# Editing a nanobody against GTP-dependent dephospho-CoA kinase

A proline sits directly after an aspartate and a glutamate in a surface loop of the GTP-dependent dephospho-CoA kinase from unclassified Aenigmarchaeota, placing a nonpolar ring beside negative charge. This kinase is the target, and the binder is a nanobody. All structures and binding outcomes described here are computed predictions, not measurements.

Target sequence: MILNRTYKLPEELRDEFRKPYGKLYTNPDDIKSQLKGKKVVCVGDVISANTLKAGIEPDIIVFDLKKHRKEVDGKTRRLLENFTGRIIKVENPSGMITKEFWEAVKNSLKSDEPVKIIVEGEEDLAVTPFIMEGDCDTVILYGLMDKGFVLVNINKDIKEKVRKLLERMN

Starting nanobody: QVQLVESGGGLVQPGGSLRLSCAASRSLSSFSVVGWYRQAPGKERESVASHARNGITDYADSVKGRFTISRDNAKNTVYLQMNSLKPEDTAVYYCTTYSSRLKQYSWGQGTQVTVSS

Co-folded model of the target and the binder:
Amino acid sequence: MILNRTYKLPEELRDEFRKPYGKLYTNPDDIKSQLKGKKVVCVGDVISANTLKAGIEPDIIVFDLKKHRKEVDGKTRRLLENFTGRIIKVENPSGMITKEFWEAVKNSLKSDEPVKIIVEGEEDLAVTPFIMEGDCDTVILYGLMDKGFVLVNINKDIKEKVRKLLERMN
Amino acid sequence: QVQLVESGGGLVQPGGSLRLSCAASRSLSSFSVVGWYRQAPGKERESVASHARNGITDYADSVKGRFTISRDNAKNTVYLQMNSLKPEDTAVYYCTTYSSRLKQYSWGQGTQVTVSS
Repeated sequence: MILNRTYKLPEELRDEFRKPYGKLYTNPDDIKSQLKGKKVVCVGDVISANTLKAGIEPDIIVFDLKKHRKEVDGKTRRLLENFTGRIIKVENPSGMITKEFWEAVKNSLKSDEPVKIIVEGEEDLAVTPFIMEGDCDTVILYGLMDKGFVLVNINKDIKEKVRKLLERMN
Repeated sequence: QVQLVESGGGLVQPGGSLRLSCAASRSLSSFSVVGWYRQAPGKERESVASHARNGITDYADSVKGRFTISRDNAKNTVYLQMNSLKPEDTAVYYCTTYSSRLKQYSWGQGTQVTVSS
């Protein structure tokens, strides 16, 4: 299976891809101990900002520029803009995981300094390439609607689940 | 904990060259990345060039082909050679180090580069 390619999400599978890949939390303070010694990835502007507000330094943050402009207050926007690191800008149309987006994910995981991936389009699907390219030393945090965020520990079981989901995309 | 001191900034005409130097108070090999950021008035601070411990360099698109980062580990010094300077390169240039263990940047005081229009 060639992982680094463009994927198109069939509409009938959107609900499958929206199921949580880990445990739900509401407060980043509750998971600080689980992040010690880990590479921390935040996918989404709200979870990225809340993680920073909690005094946690992510290694990678991923957010959508348009959603950032429309749905967050000025303080949240400034916090994300002031996050120091390499900037990778990518386009990722709705319902897709483009090859370029997947490559940005791979490059961010190899970086020796923090990375900010700014997505024009949809960033929600970024969790799956991070699961597939990351390892057990990586933790992913991502938002789940208005309910909080999900913490993903990468292991063989979640990689196999995601692999099967990706095989159903074409 | 590391002290970083930049030098070599100044006023230069468009098309000119400058070489920035940054002296570090501790071994550069102890940092995951050393590099240069810049900040123009009213703009966000941006990465210009970086040099990873493993030798990989990276550059902002706006400076590729014109700027070259290098380091001399024996002198604990990192350099930025800036050629073909443009007015939009006008900024305060900061030497930086990043420690992946501490998840922390360190910054110099900055040196002003002004490219006259």

Numbering is sequential along each chain and follows no antibody scheme. In the starting model, the binder's CDR3 lays Y98 against target E113 and P114, and Y105 against target T84 and P114, while its K103 pairs with target D59. Binder V33 in CDR1 meets target D112 and E113, and binder D58 in CDR2 pairs with target R86. Each trial edits the best design so far, called the reference, and is compared with it.

## Trial 1: Y98F and Y105L

Regarding the target, the Y98F/Y105L variant is predicted to be a far worse binder than the reference. Y98F removes the hydroxyl from the ring lying on target E113 and P114. Y105L removes an aromatic ring and its hydrogen bond to target E113. No reliable pose emerges, and either edit could be responsible.

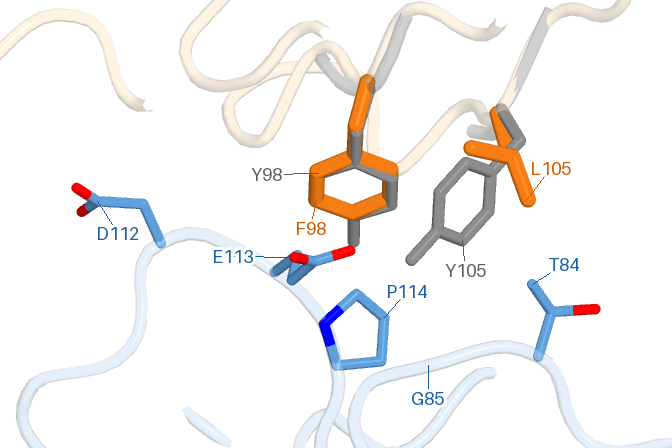
Y98F and Y105L overlaid on the reference pose, with old side chains gray, new ones orange, and target residues, including T84, E113 and P114, blue. In every panel, a dashed line is a polar contact in that particular model; the text counts only contacts that most of the models share.

## Trial 2: V33P and Y105D

The model output for V33P with Y105D is severely impaired binding. The variant cannot be placed with confidence. Proline may distort CDR1 where valine meets target D112 and E113, while aspartate replaces a ring with a charge that target E113 could repel.

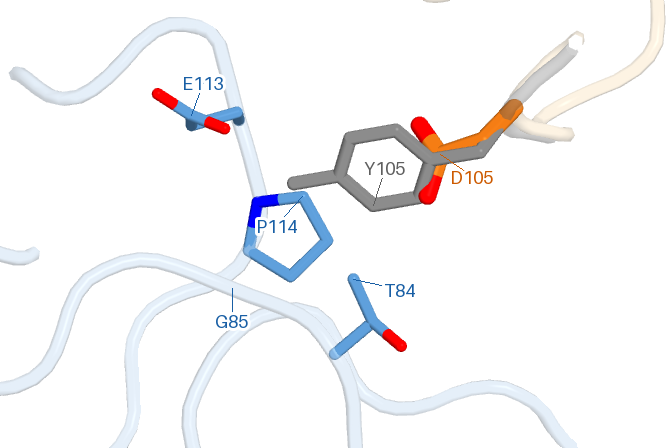
Y105D overlaid on the reference pose beside target T84, G85, E113 and P114.

## Trial 3: S32D, V33A, A52I and D58L

Computationally, the binder carrying S32D, V33A, A52I and D58L binds comparably to the reference, which stays unchanged. In CDR1, D32 rests more fully on target D112 than serine does, and A33 retains contact only with target E113. In CDR2, I52 remains peripheral, and L58 lies against target R86 without the salt bridge. Elsewhere, binder E44 gains a salt bridge to target K116, and binder S50 a hydrogen bond to target E113. Gains and losses may cancel.

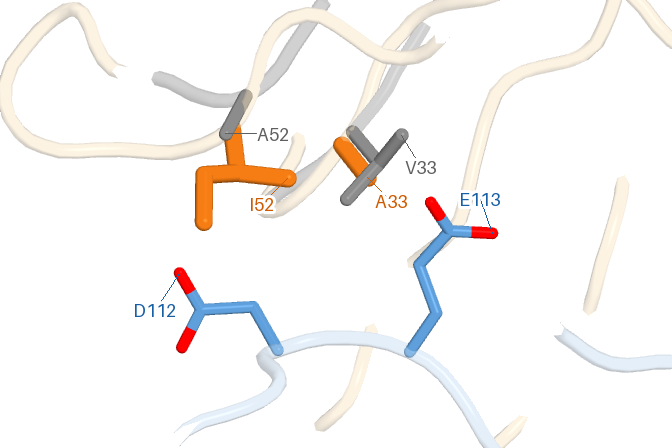
V33A and A52I beside target D112 and E113.

## Trial 4: S32Y and V33A

Adding S32Y and V33A to the binder is expected to make binding much weaker. A bulky ring replaces a serine that only grazes target D112, alanine offers the acidic loop less surface than valine, and no dependable complex results. Because V33A is tolerated in trial 3, suspicion falls on the tyrosine, although other edits may have compensated there.

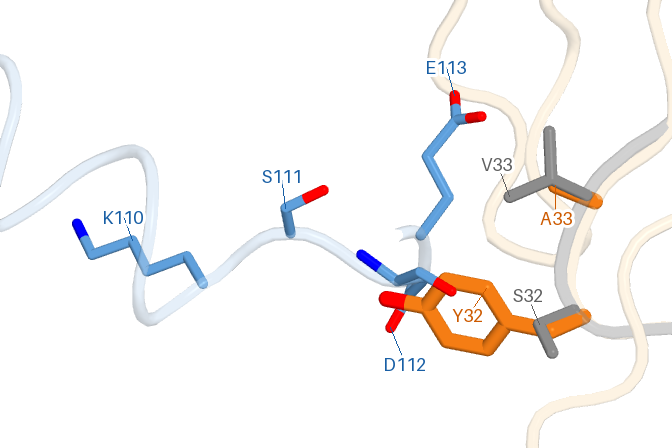
S32Y and V33A overlaid on the reference pose beside target K110, S111, D112 and E113.

## Trial 5: Y98N

Against this target, the Y98N variant is a far poorer predicted binder than the reference. This edit alone leaves the pose uncertain. Asparagine is short and polar, and probably cannot replace the broad face that tyrosine presents to target E113 and P114. Aromatic rings generally pair well with proline.

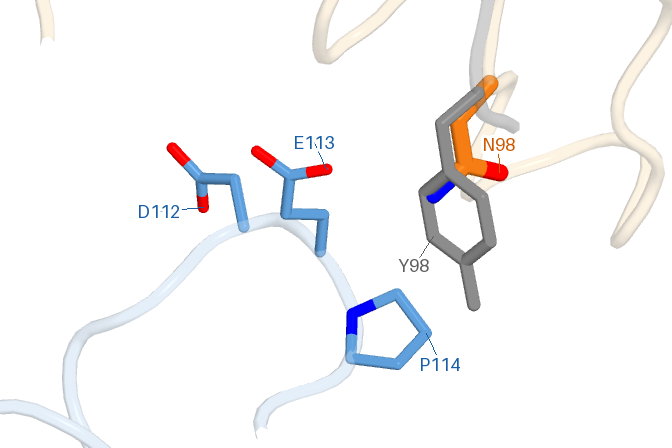
Y98N overlaid on the reference pose beside target D112, E113 and P114.

## Trial 6: A52S

For A52S, the model reports improved binding to the target. In CDR2, alanine scarcely reaches target D112, whereas serine settles against it. Binder S32 also gains a hydrogen bond to the backbone of that aspartate. A small hydroxyl-bearing side chain plausibly suits this charged loop better than a methyl group does. The variant becomes the reference.

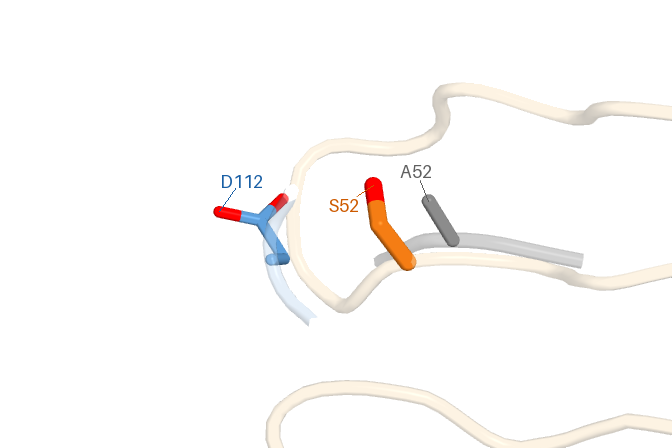
A52S beside target D112.

## Trial 7: K103N and Y105W

In the calculation, the binder carrying K103N and Y105W binds very unfavorably compared with the reference. Binder K103 ordinarily forms a salt bridge with target D59, lies along E57 and donates a hydrogen bond to the backbone of K38. Asparagine lacks that reach and charge, while tryptophan may be too large for the tyrosine's place on target T84 and P114. With no trustworthy pose, both explanations remain inferences.

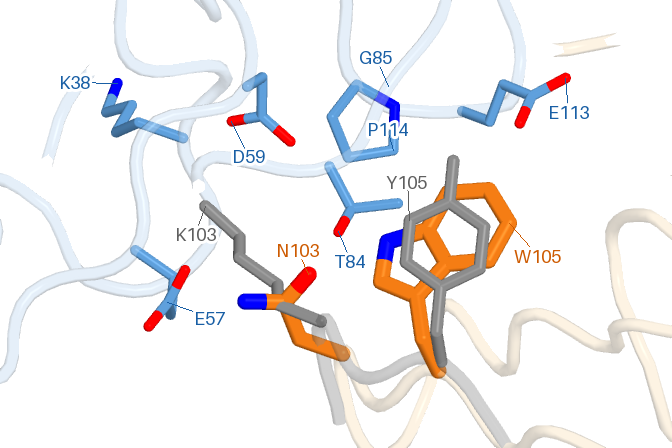
K103N and Y105W overlaid on the reference pose beside target K38, E57, D59, T84 and P114.

## Trial 8: Y98W

Introducing Y98W should greatly weaken predicted binding. Tryptophan is aromatic, yet the packing on target E113 and P114 gives way to an unresolved arrangement. Together with Y98N, this suggests that the position needs a ring of particular size and shape.

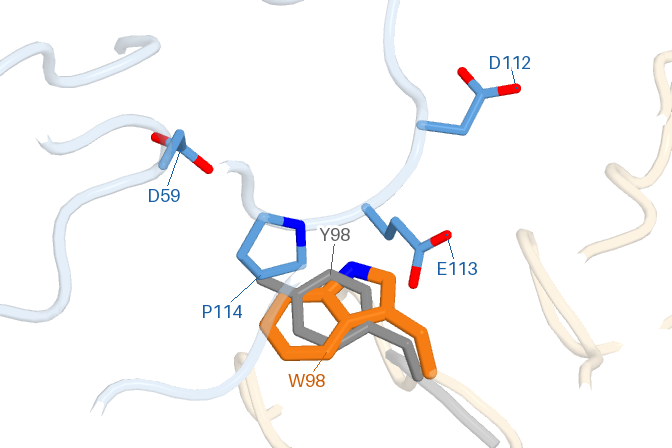
Y98W beside target D59, D112, E113 and P114.

## Trial 9: S32E, V33D, D58G and K103E

The S32E/V33D/D58G/K103E variant is modelled as a far worse binder than the reference. It adopts no convincing pose. The CDR1 edits put acids at positions that contact target D112 and E113, glycine gives up the salt bridge to target R86, and K103E reverses the charge facing target D59. Repulsion is a likely contributor, though no edit can be singled out.

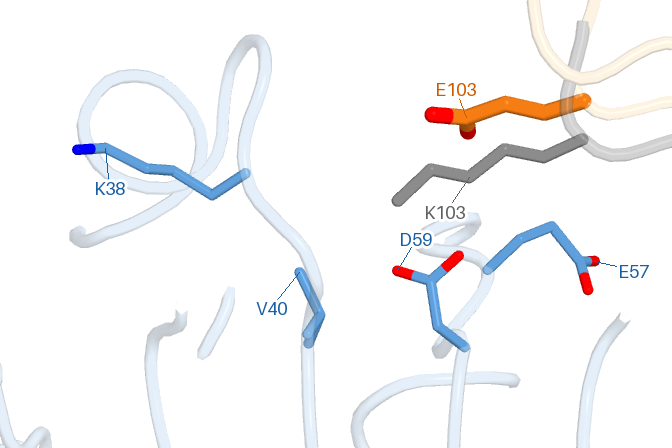
K103E overlaid on the reference pose beside target K38, V40, E57 and D59.

## Trial 10: D58H and Q104K

The model output for D58H with Q104K is improved binding. Histidine exchanges the salt bridge to target R86 for a hydrogen bond and packing, as suits a polar ring beside arginine. Binder position 104 in CDR3 makes no lasting contact before or after, though the added positive charge may complement the acidic site. Hydrogen bonds from binder S32 to the target D112 backbone and from binder Y37 to target E113 are lost. Both edits are carried forward, their contributions unseparated.

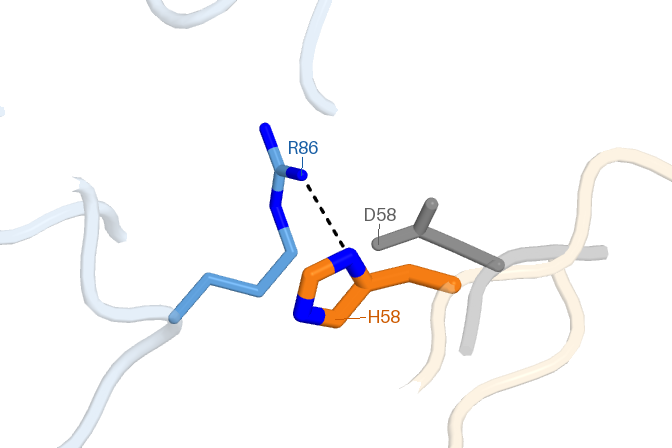
D58H beside target R86.

## Trial 11: N54D, S99D, S100K and R101D

Computationally, the binder carrying N54D, S99D, S100K and R101D binds favorably compared with the reference. In CDR3, S100 only brushes target D112, but K100 lies against it and forms a salt bridge. Binder positions 99 and 101 still lack steady contacts, and D54 in CDR2 brings a like charge near target D112. Binder S32 regains its backbone hydrogen bond, while Y105 loses its bond to target E113. The salt bridge is a plausible source of the gain, but it is not tested alone. All four edits enter the reference.

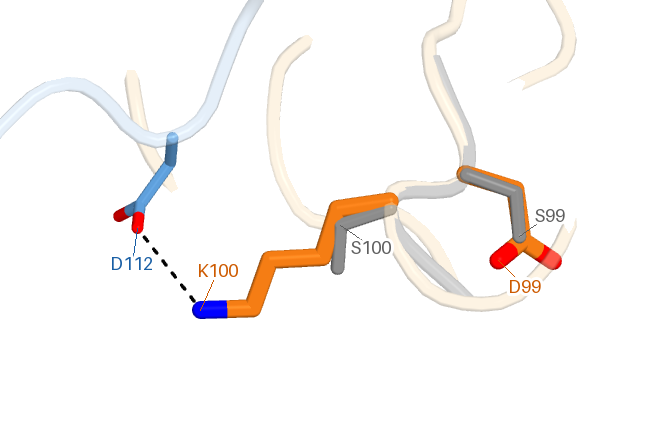
S100K and S99D shown with target D112.

## Trial 12: V33K and K100R

Adding V33K and K100R is predicted to make binding far weaker. Both new side chains complement the acidic loop in charge, yet the binder finds no assured placement. Lysine may be too long for the space valine fills against target D112 and E113, or arginine may disturb the neighboring salt bridge in this combination.

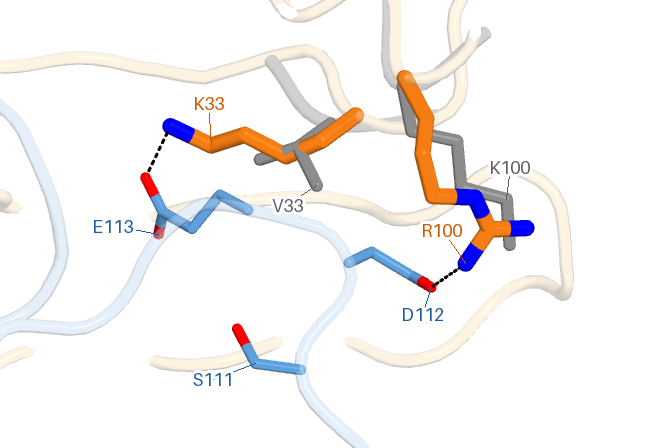
V33K and K100R beside target S111, D112 and E113.

## Trial 13: S50D and Y98V

Regarding the target, the S50D/Y98V variant is computed to be a much worse binder than the reference. In CDR2, S50 hydrogen-bonds to target E113, which an aspartate would probably repel. Valine seems too small to replace binder Y98, now spanning target D112, E113 and P114. The new contacts are too uncertain to distinguish these causes.

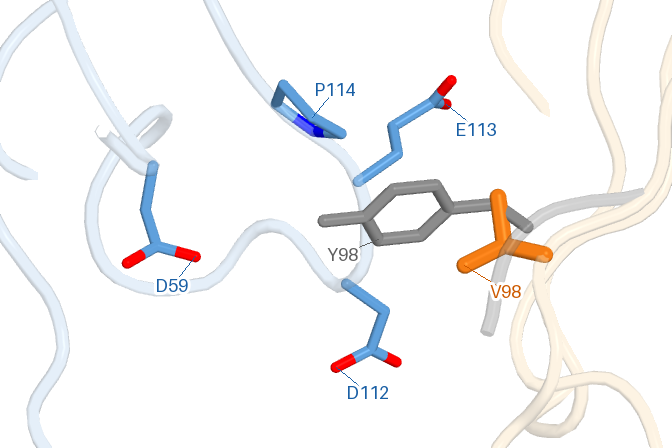
Y98V overlaid on the reference pose beside target D59, D112, E113 and P114.

## Trial 14: V33L, H58N, Y98H and Y105R

For V33L, H58N, Y98H and Y105R together, the model reports greatly impaired binding. The edits replace both tyrosines on target P114, enlarge the side chain against target D112 and E113, and remove the ring beside target R86. No credible pose remains, perhaps because so much packing changes at once.

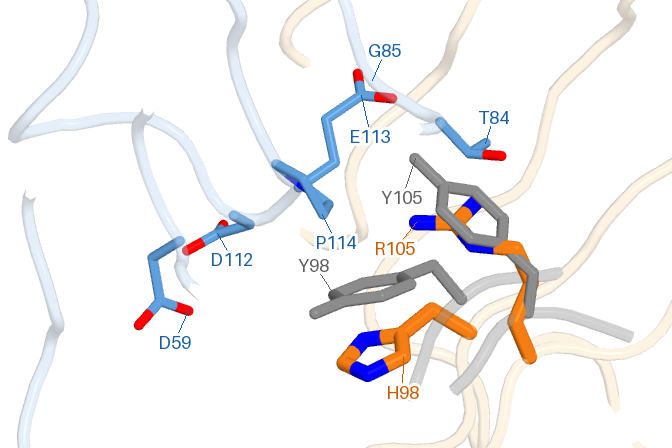
Y98H and Y105R overlaid on the reference pose beside target T84, D112, E113 and P114.

## Trial 15: D54N, H58F, K100R and D101R

In the calculation, the binder carrying D54N, H58F, K100R and D101R binds comparably to the reference, and the edits are not kept. Binder N54 removes the like charge near target D112, F58 rests on target R86 without a hydrogen bond, and position 101 still has no steady partner. Binder R100 preserves the salt bridge to target D112 but approaches positively charged K39. Binder S52 gains packing on target D112 and Y105 recovers its hydrogen bond, while S32 loses its own. The tolerance of K100R here suggests, without proving, that V33K causes the loss in trial 12.

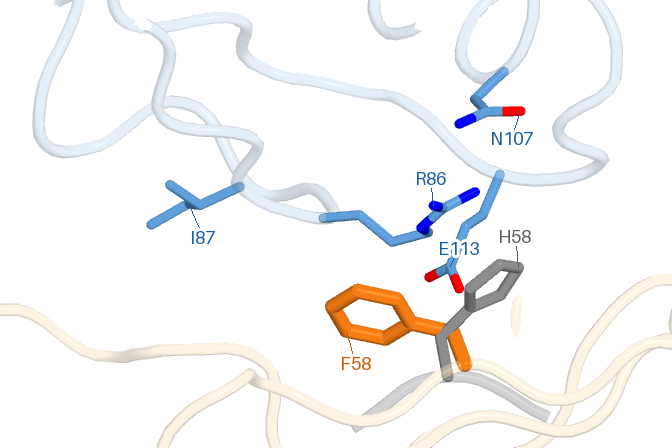
H58F shown with target R86, I87, N107 and E113.

## The resulting design and the target's preferences

The best design comes from trial 11 and carries A52S, N54D, D58H, S99D, S100K, R101D and Q104K. It is predicted to bind far better than the start, with moderate confidence in its interface.

Final nanobody: QVQLVESGGGLVQPGGSLRLSCAASRSLSSFSVVGWYRQAPGKERESVASHSRDGITHYADSVKGRFTISRDNAKNTVYLQMNSLKPEDTAVYYCTTYDKDLKKYSWGQGTQVTVSS

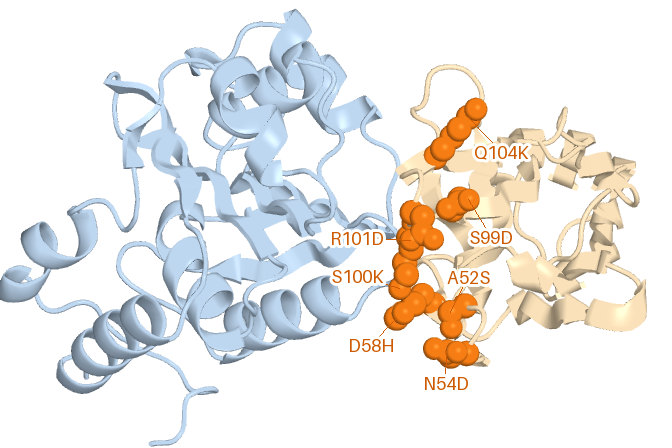
The final complex, with the target pale blue, the binder pale orange, and side chains that differ from the start as orange spheres.

The predictions favor keeping the binder's tyrosines on target P114. The evidence is direct for Y98, whereas Y105 changes only alongside other edits. They also favor retaining binder K103 opposite target D59 and S50 beside target E113, again on evidence from combined edits. Framework Y37 and W107 rest on target T84 but remain untested.

Around this core, the favored binder has a compact nonpolar residue at 33, serine at 52, a positive side chain at 100 facing target D112, and a residue such as histidine at 58 that can lie against target R86. The models argue against shrinking or enlarging Y98 and, less directly, against replacing Y105, removing the positive charge at 103, placing a bulky ring at 32, or introducing proline or a charge at 33.